# Side-chain substitutions in an antibody Fv against a TetR family regulator domain

The target is a TetR family transcriptional regulator C-terminal domain-containing protein from Eggerthellaceae, possibly represented here by a single domain.

Target sequence: MKHAQSALDRFCVSLVAQMKADSLVDEKLDDRLEGARLHALLDGLTLQLLNDSSKKNQSFAEAVLRCHMATLVP

Starting Fv sequence: VH: QVQLVQSGGGLVQPGGSLRVSCAASGFDLSEYEMDWVRQAPGKGFEWVGRSKGVFNSYTTEYAASVRGRFTISRHTSEDLLYLELNTVKTEDTAVYFCARIGLDWSGLFVTSRYFDIWGQGTMVTVSS VL: DIQMTQSPSSVSASVGDRVIITCRASQGIVRRVAWYQQKPGRAPRLLIYDASKLHSGVPSRFSGRGSGTEFTLTINSLQPEDFATYYCQQSGTRSWTFGGGTKVEIK

A model of the two together, with the target as the first chain:
Amino acid sequence: MKHAQSALDRFCVSLVAQMKADSLVDEKLDDRLEGARLHALLDGLTLQLLNDSSKKNQSFAEAVLRCHMATLVP
Amino acid sequence: QVQLVQSGGGLVQPGGSLRVSCAASGFDLSEYEMDWVRQAPGKGFEWVGRSKGVFNSYTTEYAASVRGRFTISRHTSEDLLYLELNTVKTEDTAVYFCARIGLDWSGLFVTSRYFDIWGQGTMVTVSS
Amino acid sequence: DIQMTQSPSSVSASVGDRVIITCRASQGIVRRVAWYQQKPGRAPRLLIYDASKLHSGVPSRFSGRGSGTEFTLTINSLQPEDFATYYCQQSGTRSWTFGGGTKVEIK
Repeated sequence: MKHAQSALDRFCVSLVAQMKADSLVDEKLDDRLEGARLHALLDGLTLQLLNDSSKKNQSFAEAVLRCHMATLVP
Repeated sequence: QVQLVQSGGGLVQPGGSLRVSCAASGFDLSEYEMDWVRQAPGKGFEWVGRSKGVFNSYTTEYAASVRGRFTISRHTSEDLLYLELNTVKTEDTAVYFCARIGLDWSGLFVTSRYFDIWGQGTMVTVSS
Repeated sequence: DIQMTQSPSSVSASVGDRVIITCRASQGIVRRVAWYQQKPGRAPRLLIYDASKLHSGVPSRFSGRGSGTEFTLTINSLQPEDFATYYCQQSGTRSWTFGGGTKVEIK
């Protein structure tokens, strides 16, 4: 449990760093802060989908992710 | 049909105040980042400021040339965007445009941001 | 802030000519450039975004290219309705800036 959460946290931090390197997001983003934000968002969306994995809720989760990603560009 | 219709403007003396309005129709203004951009007579464009959408609590940002003098605000229930010009100077004379920031996507990534819709412009003249 | 240096400042051309307009960014902005057309007394309209993508309803005689610091807008076979001023705009930083404009005049 703790090892999986720590690995996901590091993965999200490295994902932000890679997105910056690929110019997909603002280069000035703090990798640690934005990695933590992404991790928390994914955890929350996963919990919600475990409660109700309907196609409607999957589409809403994607919309939430898109809104988040839009805030990361310059 | 999606459009931005501007109103207000006119003549104001240096040191005075004026408000320019921008009305959205055909889309929900609260969901979009909105900019004010100005064009002095016979000149190019200068970015004035930005109001973020509801997801970012409508936070605002300004160009250094107007910071502390201009205020961007919204009437959220009426789909209205405002620019309040205070302590105006002669160099503030320009046509003021509101513009919607559009997005393009590839999967979950925003690949570009640009002004996809412009209001018709509102002339503000600062003259003694 | 990123400076966008646009050239030429004006060009006189005939219908059917090829017109090339250049913008140079003071630092790398990847492909974060848009191009706008403005006719006298009117609001600008979007032509090109992401350096090279044509906006919906824009004629295919308009094209854009470039990356990093140098970008071009090309008008192949200039038409009478293309008489206008053209502007590049960078979105590589939060403070968006424009080139100085290129006035295209029909001979």

HC and LC denote the binder's heavy and light chains, and residues without either prefix belong to the target. Numbering is sequential along each chain and follows no antibody scheme. All structures and binding outcomes described here are computed predictions, not measurements.

The site combines helical residues, including M19, L65, R66, C67, M69 and A70, with loop residues S23, L24, V73 and P74. In the starting design, HC CDR-H3 lies across the helical surface and reaches the target's C-terminus, HC CDR-H2 meets C67, and LC CDR-L1 sits against S23 and P74. Each round modifies the reference, meaning the best design so far, and is compared with it.

## Round 1: HC F55Y, HC W105T and HC R113M

Were the binder to take on HC F55Y, HC W105T and HC R113M, the predicted result would be a large loss of binding. In the reference, HC F55 packs against C67, HC W105 covers R66 and A70, and HC R113 rests on V73 while hydrogen bonding to the P74 backbone. Threonine offers far less surface than tryptophan, methionine cannot donate that bond, and tyrosine adds a hydroxyl. The variant has no reliable pose, and these effects cannot be separated.

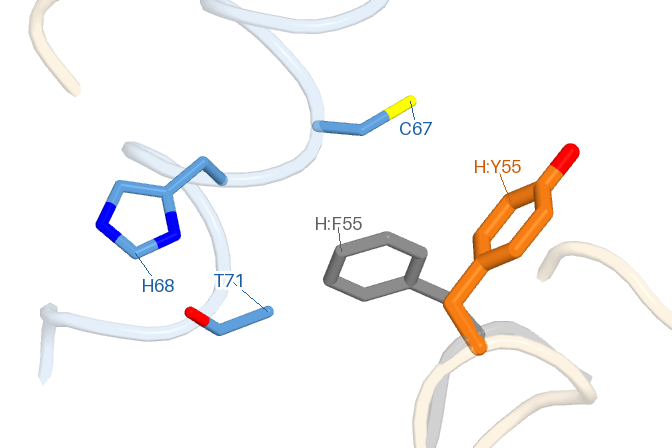
HC F55Y near C67, H68 and T71, with the variant overlaid on the earlier pose; the old side chain is gray, the new one orange and target residues blue. Throughout, dashed lines are the polar contacts of just the one model drawn; the discussion ignores those that don't recur across predictions.

## Round 2: HC K52R

For HC K52R, the computed change in binding is essentially nil. Neither lysine nor arginine at this CDR-H2 position makes a persistent target contact, so the exchange probably has little to disturb. The reference keeps lysine.

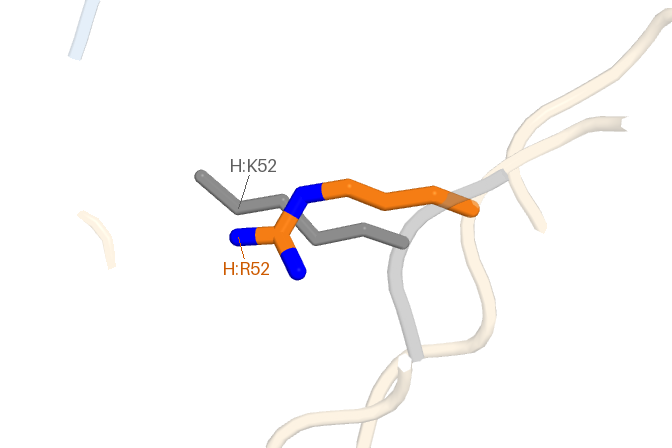
HC K52R, with no target residue close enough to be drawn.

## Round 3: HC L108K

Taken alone, HC L108K is predicted to bind less tightly than the reference. The CDR-H3 leucine packs against L65, whereas the lysine variant cannot be placed with confidence. A charged amine is plausibly a poor partner for this nonpolar patch, where it would have to shed water.

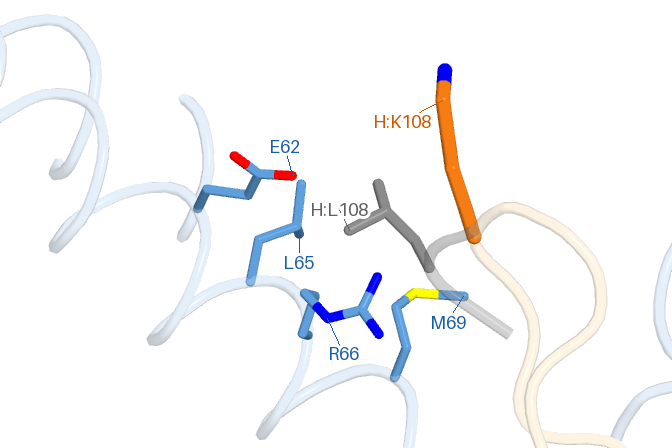
HC L108K near E62, L65, R66 and M69.

## Round 4: HC L108I, LC R32M and LC S91T

The binder with HC L108I, LC R32M and LC S91T is predicted to underperform the reference by a wide margin. Originally, HC L108 meets L65, LC R32 bonds to the S23 backbone and leans on P74, and LC S91 in CDR-L3 just brushes P74. Methionine gives up arginine's hydrogen-bond donors, while isoleucine and threonine introduce branching near the backbone. No dependable pose emerges, and no single substitution can be blamed.

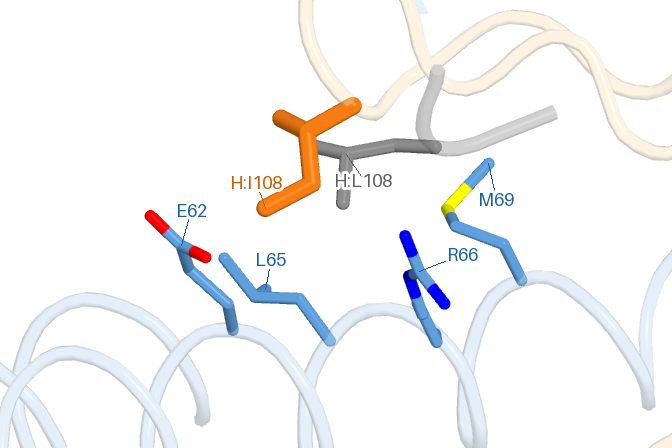
HC L108I near E62, L65, R66 and M69.

## Round 5: HC L103W

Under HC L103W, the interface is expected to become weaker. The CDR-H3 leucine only grazes A70, and the tryptophan variant has no well-defined pose. So marginal a contact explains little, although the indole may crowd the target or its own loop.

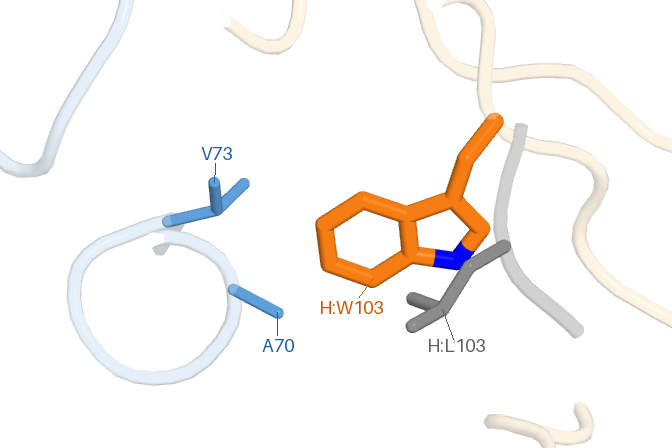
HC L103W near A70 and V73.

## Round 6: HC V110F

Introducing HC V110F would bring a large predicted loss of binding. Valine packs against A70 and V73, where the helix gives way to the C-terminal tail. The variant lacks a credible pose, which suggests that this space suits a compact hydrophobic group and cannot admit a phenyl ring.

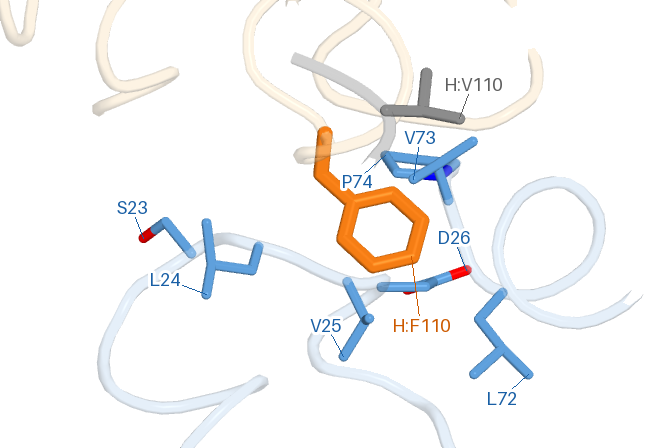
HC V110F overlaid on the earlier pose, near S23, L24, V25, D26, L72, V73 and P74.

## Round 7: HC W105F

The computed effect of HC W105F is a large increase in binding, and this variant becomes the reference. Tryptophan covers both R66 and A70, while phenylalanine keeps only R66, whose long side chain offers a good surface for an aromatic ring.

New contacts appear in CDR-H2, where HC K52 hydrogen bonds to the backbone of V73 and P74, and HC N56 to that of T71. LC R32 loses its packing on P74. The smaller ring may let the Fv settle so that CDR-H2 reaches the target's tail, which would put much of the benefit away from the substituted residue.

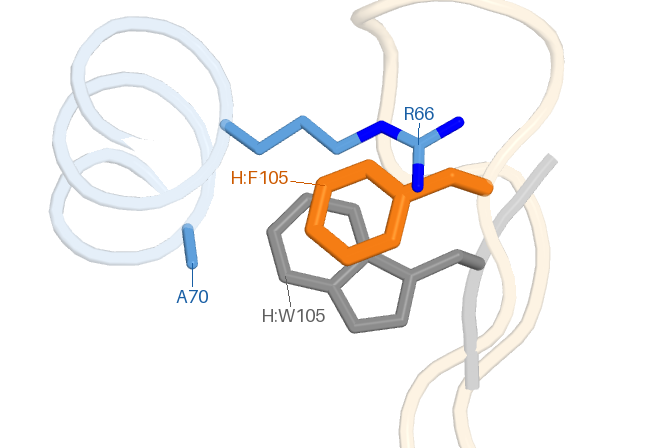
HC W105F near R66 and A70.

## Round 8: HC G107F

On its own, HC G107F is predicted to bind far less tightly than the reference, which now carries HC F105. The glycine hydrogen bonds to R66 through its backbone, and the variant has no trustworthy pose. A side chain here may obstruct that close approach or disfavor a loop conformation accessible to glycine.

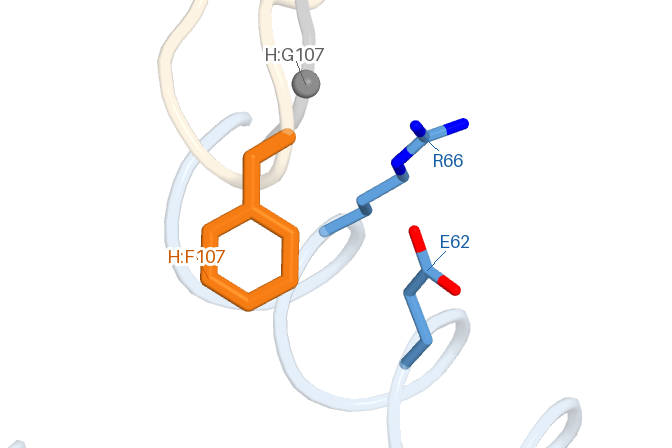
HC G107F near E62 and R66.

## Round 9: HC R50H, HC F109L and LC R94G

The binder with HC R50H, HC F109L and LC R94G falls far short of the reference in predicted binding. HC R50 makes only glancing contact with P74, but HC F109 packs against M19 and M69. LC R94 forms a salt bridge with D26 and touches P74 and the like-charged K28. Leucine reduces the surface offered to the methionines, and glycine removes the salt bridge. Either could matter, but the variant's pose is unresolved and neither is tested separately.

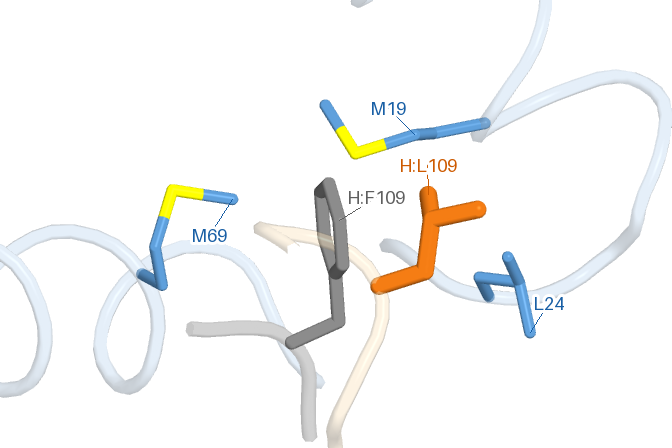
HC F109L near M19, L24 and M69.

## Round 10: HC R113F

With HC R113F, the modelled interface becomes much weaker. Arginine supplies both packing against V73 and a hydrogen bond to the P74 backbone, and the variant cannot be positioned reliably. A rigid, nonpolar ring is probably a poor replacement for a flexible, charged side chain beside the target's C-terminus.

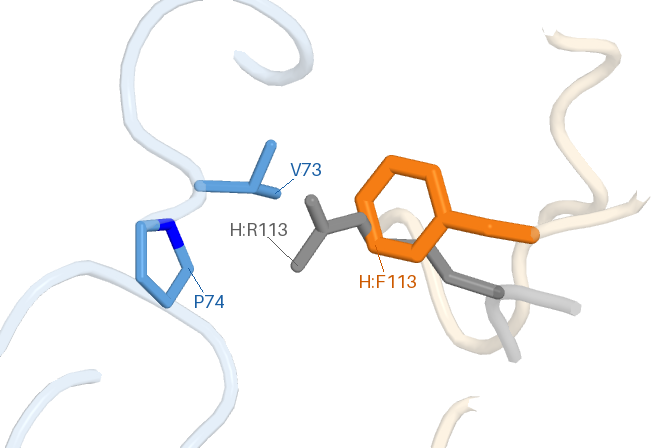
HC R113F near V73 and P74.

## Round 11: HC G107E, HC L108D and LC R32L

Were HC G107E, HC L108D and LC R32L adopted together, the expected result would be a severe loss of binding. In the reference, HC G107 bonds to R66, HC L108 packs against L65, and LC R32 now bonds to the D22 backbone while resting on S23. The variant has no convincing pose. It gives the glycine position a side chain, sets a carboxylate against a hydrophobic patch and removes a hydrogen-bond donor, any of which might contribute.

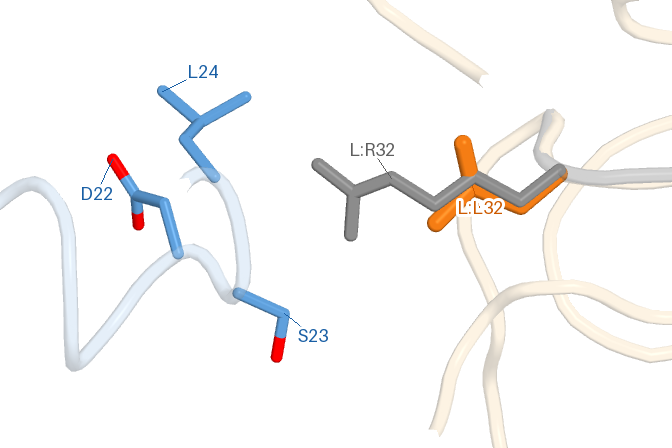
LC R32L overlaid on the earlier pose, near D22, S23 and L24.

## Round 12: HC K52Y, HC F55M and HC N56Q

For HC K52Y, HC F55M and HC N56Q together, the computed change is a large decrease in binding. HC M55 still packs against C67 and HC Q56 against T71, but glutamine loses asparagine's bond to the T71 backbone. Tyrosine makes no lasting contact, forfeiting lysine's bonds to V73 and P74. LC R32 also shifts its packing from S23 to P74, and LC R94 moves away from K28.

Since CDR-H2 keeps its packing partners but loses its hydrogen bonds, those bonds are the likeliest explanation, although the substitutions are not isolated.

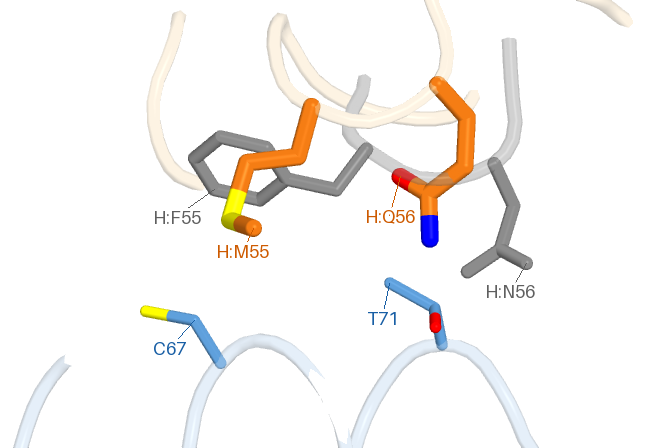
HC F55M and HC N56Q near C67 and T71.

## Round 13: LC R32K

By itself, LC R32K may well bind about as tightly as the reference, according to the prediction. Arginine bonds to the D22 backbone and packs against S23, whereas lysine bonds to the S23 backbone; LC R94 also stops packing on K28. Either flexible, positive donor seems able to find a backbone partner here. The reference retains arginine.

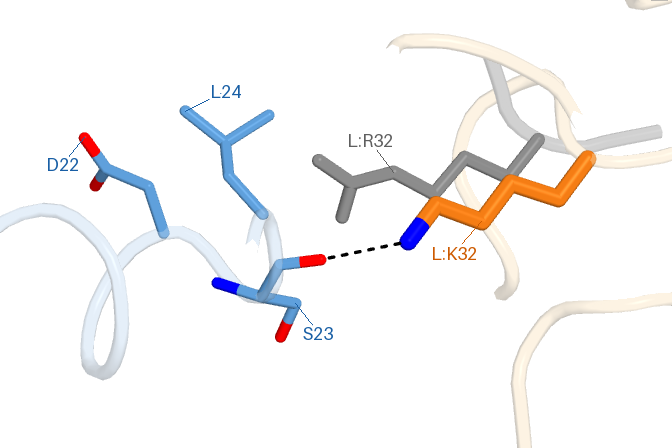
LC R32K near D22, S23 and L24.

## Round 14: HC F55E, HC L108F and HC R113Y

The binder with HC F55E, HC L108F and HC R113Y is computed to trail the reference badly. The original residues pack against C67, L65 and V73, respectively, with HC R113 also bonding to P74, and the variant yields no secure pose. Tyrosine resembles the phenylalanine that fares poorly at HC 113 in round 10, but the charge facing C67 and the added bulk beside L65 could also contribute.

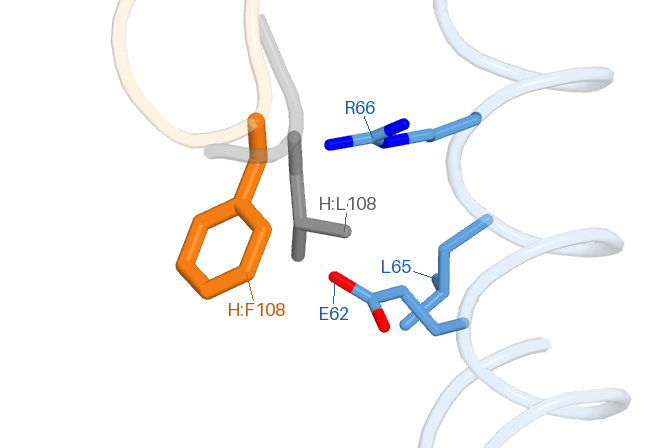
HC L108F overlaid on the earlier pose, near E62, L65 and R66.

## Round 15: HC D28N, HC L108I and HC S112A

Under HC D28N, HC L108I and HC S112A, the interface is predicted to become stronger, and all are carried into the new reference. HC 28 in CDR-H1 and HC 112 in CDR-H3 have no consistent target contact before or after. Isoleucine keeps leucine's contact with L65 and adds M69, while the neighboring HC F109 now reaches L15. HC R113 loses its bond to P74, and LC R94 leaves K28.

Better hydrophobic packing is a reasonable explanation, though the other substitutions may act indirectly. HC L108I also appears in round 4, with different partners and the opposite outcome, so its individual contribution remains uncertain.

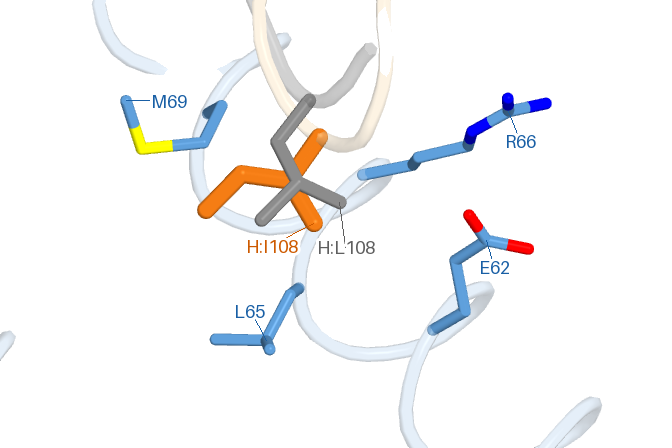
HC L108I near E62, L65, R66 and M69.

## Round 16: HC F55R, HC F105Y and HC F109W

Were the updated reference to acquire HC F55R, HC F105Y and HC F109W, the predicted result would be a loss of binding. HC R55 keeps C67 and adds T71, HC Y105 remains on R66, and HC W109 still meets L15, M19 and M69. The contacts therefore offer little explanation. LC R94 returns close to the like-charged K28, and the more polar replacements may be costlier to bury than phenylalanine.

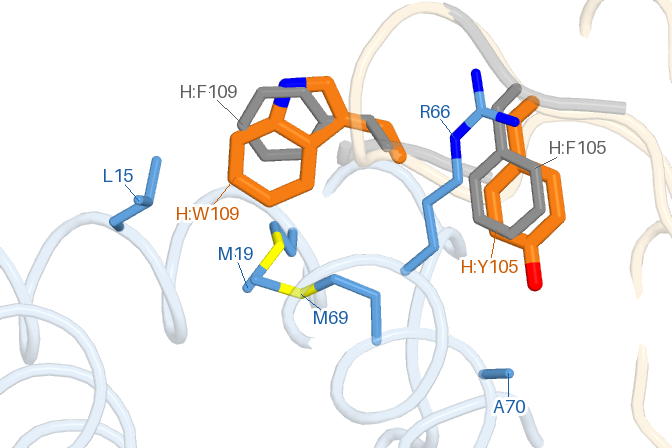
HC F109W and HC F105Y near L15, M19, R66, M69 and A70.

## Round 17: HC K52R

For HC K52R in the current reference, the computed change is a large decrease in binding. Lysine bonds to the backbone of V73 and P74, whereas arginine merely skims T71. HC F109 loses L15 and LC R94 loses its salt bridge with D26. New backbone bonds from HC R113 to P74 and from LC R32 to S23 apparently do not compensate.

The same substitution is neutral in round 2, where lysine has no stable partner. Once the position engages the tail, the shape of the donor seems to matter as well as its charge.

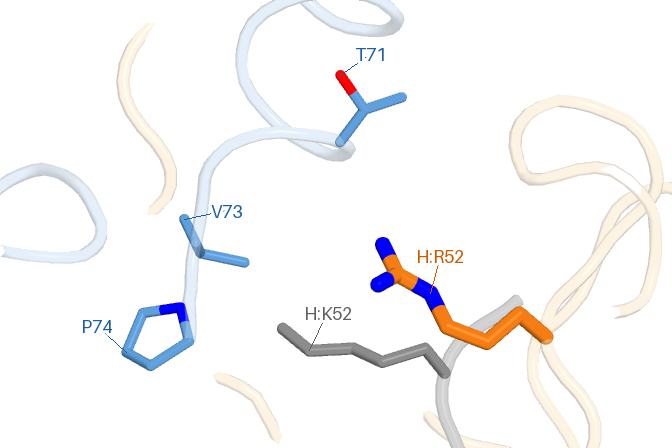
HC K52R near T71, V73 and P74.

## The resulting design and the requirements of the site

The best design comes from round 15 and carries HC D28N, HC W105F, HC L108I and HC S112A. It is predicted to bind far better than the starting Fv, with moderate confidence in the modelled interface.

Final Fv sequence: VH: QVQLVQSGGGLVQPGGSLRVSCAASGFNLSEYEMDWVRQAPGKGFEWVGRSKGVFNSYTTEYAASVRGRFTISRHTSEDLLYLELNTVKTEDTAVYFCARIGLDFSGIFVTARYFDIWGQGTMVTVSS VL: DIQMTQSPSSVSASVGDRVIITCRASQGIVRRVAWYQQKPGRAPRLLIYDASKLHSGVPSRFSGRGSGTEFTLTINSLQPEDFATYYCQQSGTRSWTFGGGTKVEIK

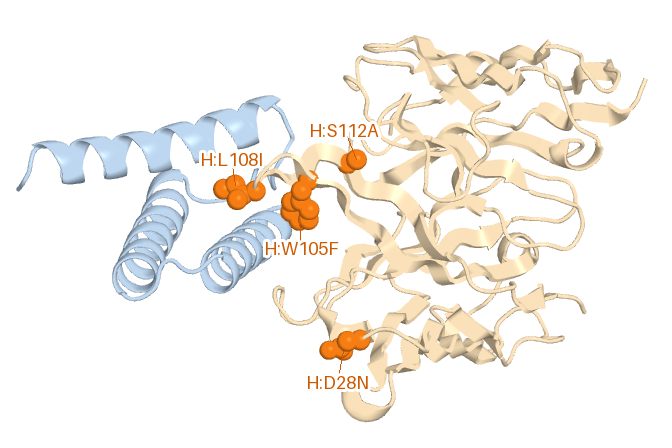
The whole final complex, with the target pale blue, the binder pale orange and side chains that differ from the start shown as orange spheres.

The predictions favor closely fitted nonpolar side chains against the target's helices. Phenylalanine at HC 105, facing R66, has the clearest support. Around it, the preferred design has glycine at HC 107 for a backbone bond to R66, an aliphatic residue at HC 108 against L65 and M69, and compact valine at HC 110 against A70 and V73. Phenylalanines also serve at HC 109, against L15, M19 and M69, and at HC 55, against C67, although alternatives there are tested only in combination.

Around this core, the predictions favor polar partners: lysine at HC 52 for the V73 and P74 backbone, asparagine at HC 56 for T71, arginine or lysine at LC 32 for D22 or S23, and arginine at LC 94 for D26. Arginine remains preferred at HC 113 beside V73, even without its bond to P74. They disfavor charge at HC 108, bulky aromatics at HC 103, 107, 110 and 113, and replacing HC K52 once it engages the target's tail.